The target is Mobile element protein from Methanosarcina.

Target sequence: MVDNKFEHSRPLDPNTLNYLRIKMLERIRHAVDEGLANTSDSDLTEVMIDLKTLLKDVETEMTNRGMKLTKMSSKPSSGPGKMQKPMHQ

Starting binder sequence: SEEELEKAFRRFIRALRLNEEPKRELVRAMKRYQAEEDEDSYSTEIAFLIRLLIDALREGDEEIFIQTIRDLRKDEDGREFVRFMEREARELLQ

All structures and changes in binding described here come from prediction, not measurement.

The first variant combines Q34L, A47L and F48Y, and predicted binding worsens greatly. In the starting binder, F48 nestles among target L17, L20, R21, M24, T53 and D57, Q34 rests on target I49, and A47 grazes target T53 and K56. The variant cannot be placed reliably on the target, so no single substitution can be blamed. The starting design remains the current lead.

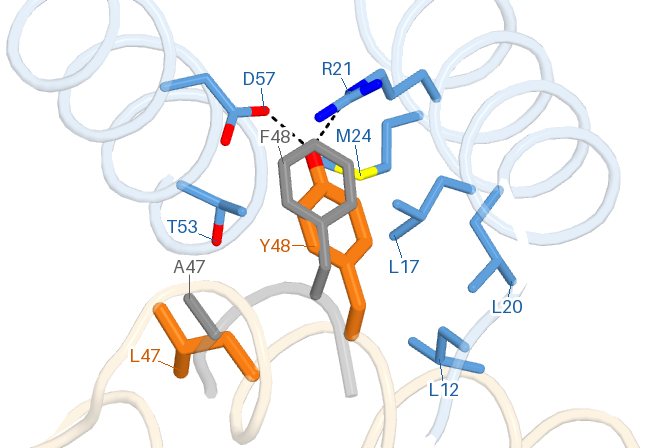
F48Y and A47L near target L17, L20, M24 and T53, with old side chains in gray, new ones in orange and target residues in blue. Dashes in these pictures mark polar contacts in a single prediction; a bond that most other predictions lack is treated as absent in the text.

If the binder receives A35Q and D75L, it is expected to bind much less strongly. Binder A35 lies against target I49 and hydrogen-bonds through its backbone to target K52, whereas binder D75 has no lasting target contact. No dependable complex emerges. A larger side chain may fit poorly at position 35, though an effect of D75L on the fold is also possible.

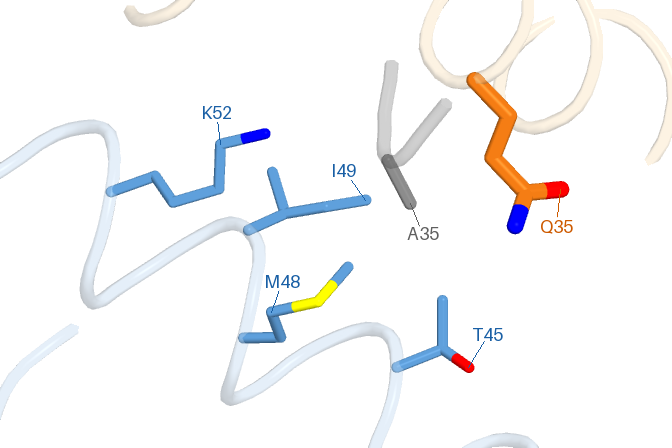
A35Q beside target T45, M48, I49 and K52.

The E37K, A47R variant is predicted to bind worse and is dropped. The new arginine reaches target T53 and K56, and binder D40 gains a salt bridge to that lysine. However, target K56 loses its hydrogen bonds to the backbone of binder E39 and Y42 and its contact with binder T44, while position 37 loses its backbone bond to target K52. The new contacts appear not to repay those displaced.

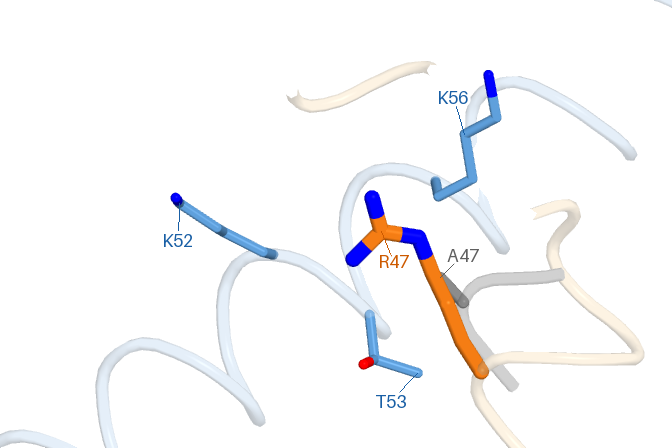
A47R beside target K52, T53 and K56.

Next come Y42F, R51I and K74N, with which predicted binding improves. Binder R51 forms salt bridges with target E46 and D50, but also lies near the positive charge of target R27. Isoleucine gives up the bridges and the repulsion, keeps contact with target M24, and leans on target T53 instead of I49. A compact hydrocarbon plausibly suits this partly nonpolar patch, where a charged group pays to shed its water.

Binder F42 retains the backbone bond to target K56, and N74 makes no lasting contact. Elsewhere, binder F48 gains target L12, binder K31 leaves target I49, and the backbone bonds to target K52 disappear. R51I changes the chemistry most visibly, but its effect is not isolated. All three substitutions pass into the current lead.

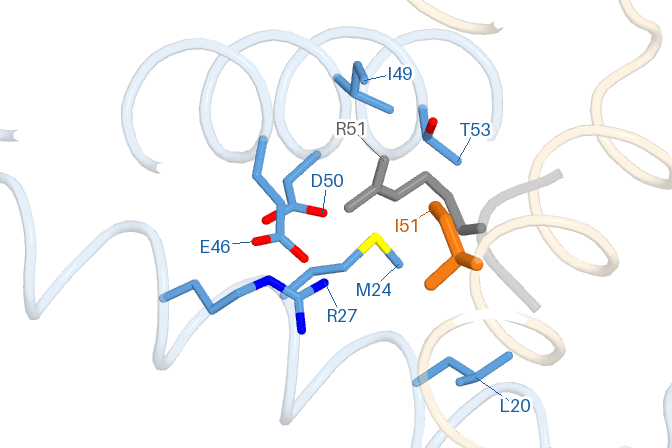
R51I among target M24, R27, E46, I49, D50 and T53.

Given L49N and Q67R, the binder is expected to bind about as strongly as before, and the current lead stands. Asparagine preserves the leucine's contact with target L12, although binder F48 loses its own contact there. Position 67 does not steadily engage the target in either form. The site facing this target loop seems to tolerate a small, neutral polar group.

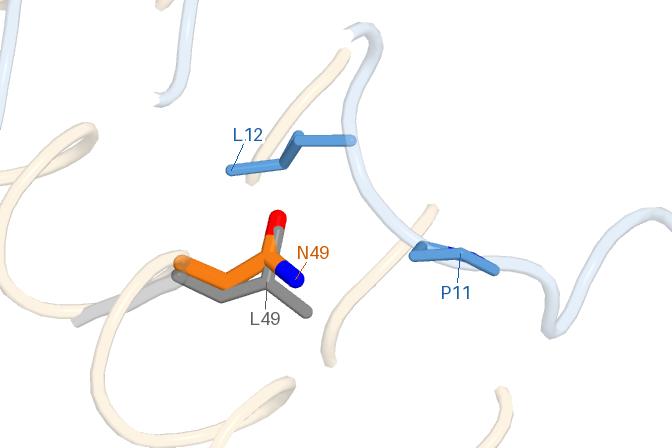
L49N beside target P11 and L12.

The D38S, T44Q, R58P variant is set aside, with far weaker predicted binding and no trustworthy docked arrangement. In the current lead, binder T44 touches target K56, binder R58 pairs with target E46, and D38 has no steady partner. Proline cannot form that salt bridge and may distort the binder's third helix, while glutamine may crowd position 44.

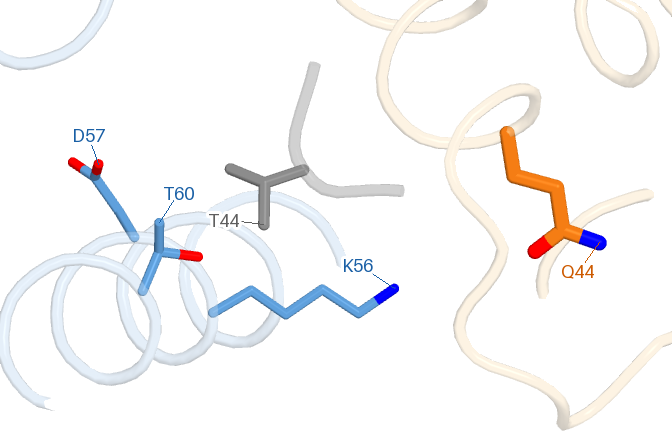
T44Q, overlaid on the current lead's pose, near target K56, D57 and T60.

For E39M together with D55E, predicted binding holds, and neither is adopted. Binder D55 hydrogen-bonds to target Y19 and forms a salt bridge with target K23. The longer glutamate pairs with target R27 instead, but approaches the negative charge of target E46. Binder M39 keeps the backbone bond to target K56 and adds contact with target K52, while binder A35 parts from target I49. Gains and losses appear to cancel.

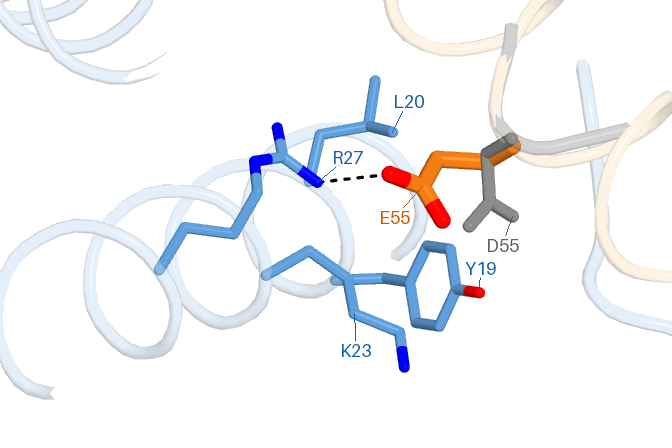
D55E near target Y19, L20, K23 and R27.

If D55E is paired with D71N, the binder is again predicted to bind about as well, leaving the current lead unchanged. The glutamate makes the same exchange of partners, and binder N71 newly touches target P11. The repeated result suggests that either acidic residue can serve at position 55.

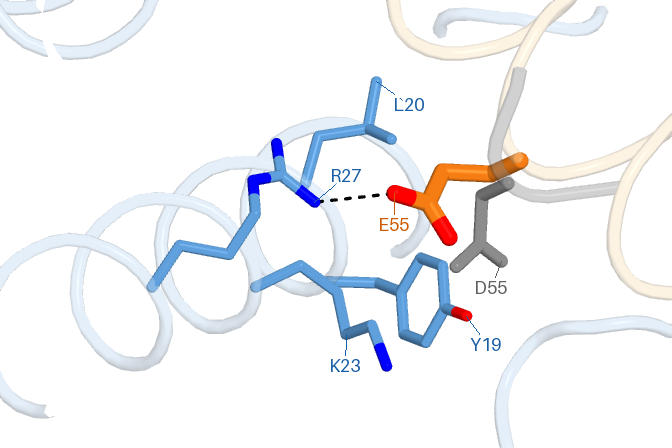
D55E with target Y19, K23 and R27 alongside.

The A47V, L49K, R58I variant binds far worse in the model and is discarded. It does gain contacts: binder V47 settles against target T53, K49 hydrogen-bonds to target S9 and the backbone of target R10, and binder Q67 also meets that arginine. Yet I58 forfeits the salt bridge to target E46, binder K31 loses a hydrogen bond to target S42, and binder F48 withdraws from target L12. Removal of R58 is a plausible cause, although the other substitutions may contribute.

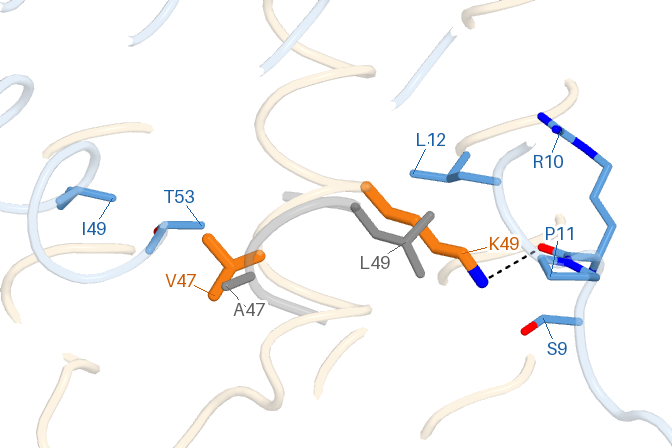
L49K and A47V near target S9, R10, L12 and T53.

The substitutions E39Q and R58K follow, and computed binding falls sharply, so neither is kept. Lysine still pairs with target E46 and no longer sits near target R27. Position 39 loses its backbone bond to target K56, and binder K31 again loses a hydrogen bond to target S42. These modest changes do not readily explain so large a fall, but retaining the charge at position 58 is evidently no guarantee.

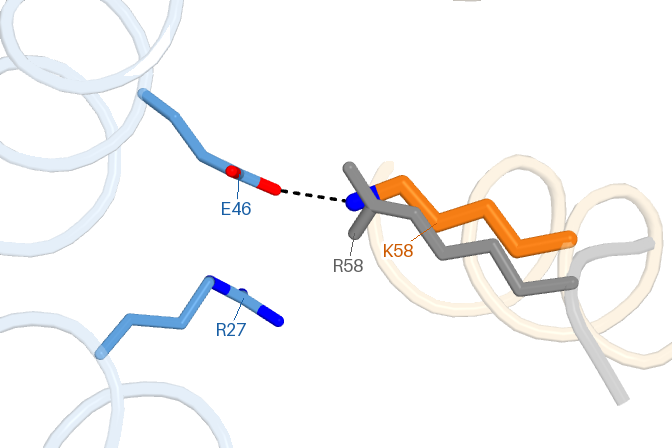
R58K beside target R27 and E46.

With Q34K and F48L, the binder is expected to bind far less strongly, and no reliable complex is obtained. Lysine places a charge where binder Q34 meets the nonpolar target I49. Leucine remains hydrophobic, but may be too small to span the pocket that the F48 ring fills between the target's helices. The current lead is retained.

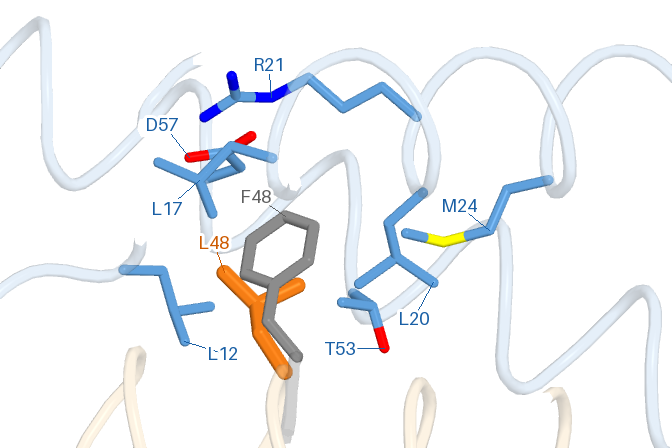
F48L among target L12, L17, L20, R21, M24, T53 and D57.

The F48R, D71Y variant is also rejected, with much poorer predicted binding and no well-defined position on the target. Binder D71 has no steady target contact to lose, whereas F48 is closely surrounded. Arginine would bring a charge among the target's leucines and M24, close to target R21, which makes it the likelier cause.

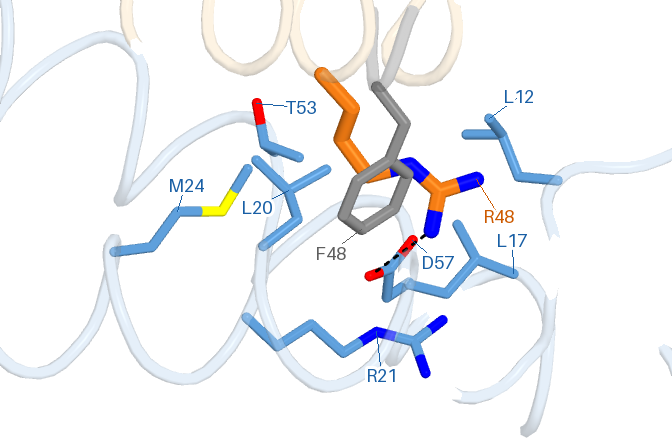
F48R among target L17, L20, R21, M24 and D57.

When A35N, D38E and L52V are made together, predicted binding worsens greatly and the current lead stays. The variant yields no credible complex, so only the old contacts offer clues. Binder L52 lies against target T16 and L20, which the shorter valine may fail to reach. Asparagine, like glutamine earlier, enlarges the alanine facing target I49. Binder D38 has no regular partner on the target.

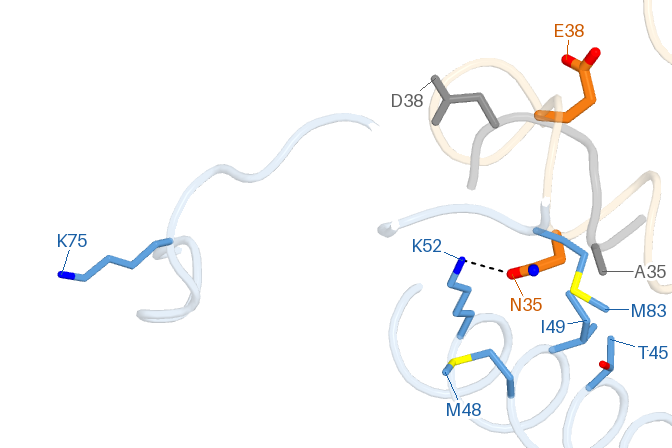
A35N and D38E with target T45, M48, I49, K52, K75 and M83.

If the binder takes T44W and D55Y, it is predicted to bind much more weakly, and both are left behind. Large rings replace small polar side chains that meet target K56 and target Y19 and K23, respectively. Crowding and loss of the acidic group are reasonable explanations, but the bound arrangement is too uncertain to confirm either.

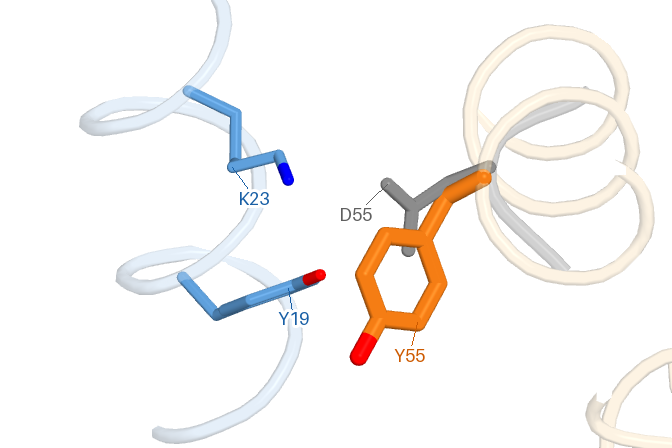
D55Y, overlaid on the current lead's pose, beside target Y19 and K23.

The T44P, F48Y variant brings no clear gain or loss in predicted binding and is not carried forward. Tyrosine stays in the aromatic site and hydrogen-bonds to target R21 and D57, while losing contact with target L12 and L20. Proline relinquishes target K56, but lies at the start of the binder's third helix, where it is generally easier to accommodate. Tyrosine can therefore fit, which casts suspicion on Q34L or A47L in the first variant, although the surrounding sequence differs.

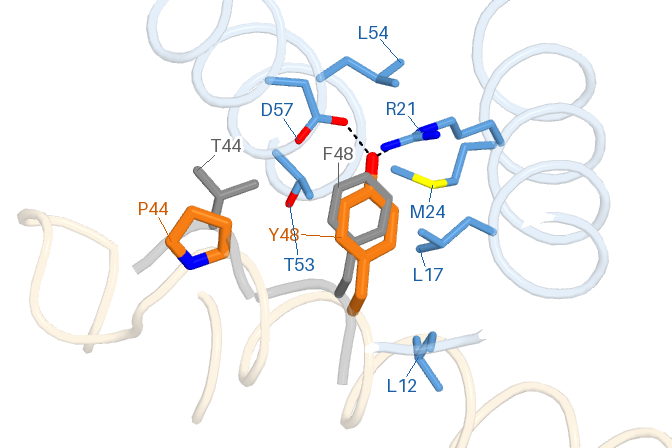
F48Y and T44P near target L17, R21, M24, T53 and D57.

With K31N and Q67R, predicted binding improves, and both enter the current lead. Binder K31 hydrogen-bonds to target S42 and forms a salt bridge with target E46. Asparagine gives up these bonds, but stays against target E46 and adds contact with target I49. Binder R67 has no steady target contact and appeared earlier in a variant that changed little. This points tentatively to a closer fit by the shorter side chain at position 31, though K31N is not tested alone.

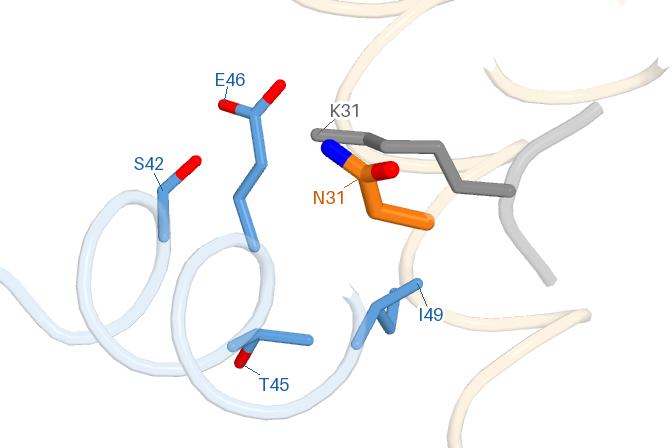
K31N beside target S42, T45, E46 and I49.

The best design overall carries K31N, Y42F, R51I, Q67R and K74N. It is predicted to bind better than the starting binder, through a confidently modelled interface.

Final binder sequence: SEEELEKAFRRFIRALRLNEEPKRELVRAMNRYQAEEDEDSFSTEIAFLIILLIDALREGDEEIFIRTIRDLRNDEDGREFVRFMEREARELLQ

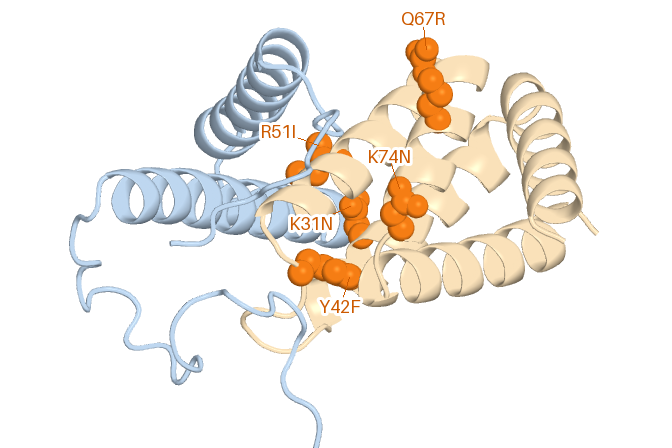
The whole final complex, with the target in pale blue, the binder in pale orange and side chains that differ from the start as orange spheres.

The predictions favor a binder whose third helix presents an aromatic ring at position 48, phenylalanine or possibly tyrosine, to the pocket around target L17, R21, M24, T53 and D57. Aliphatic side chains flank it: binder I51 on target M24 and T53, binder L52 on target L12, T16 and L20, and the more tolerant binder L49 on target P11 and L12. Farther along, the favored designs keep an acid at position 55, near target Y19, and an arginine at 58 to pair with target E46. On the second helix, the uncharged N31, Q34 and A35 cover target I49, while R28 touches target S42. The binder's backbone at position 42 and its small T44 hold target K56, with the threonine also hydrogen-bonding to target T60.

The predictions disfavor variants that remove the ring at binder position 48, enlarge A35 or A47, replace Q34 or R58, shorten L52, or put bulky groups at 44 and 55. Each warning rests on substitutions made in combination. Across the series, a close fit around the target's nonpolar surface appears to matter more than added hydrogen bonds or salt bridges.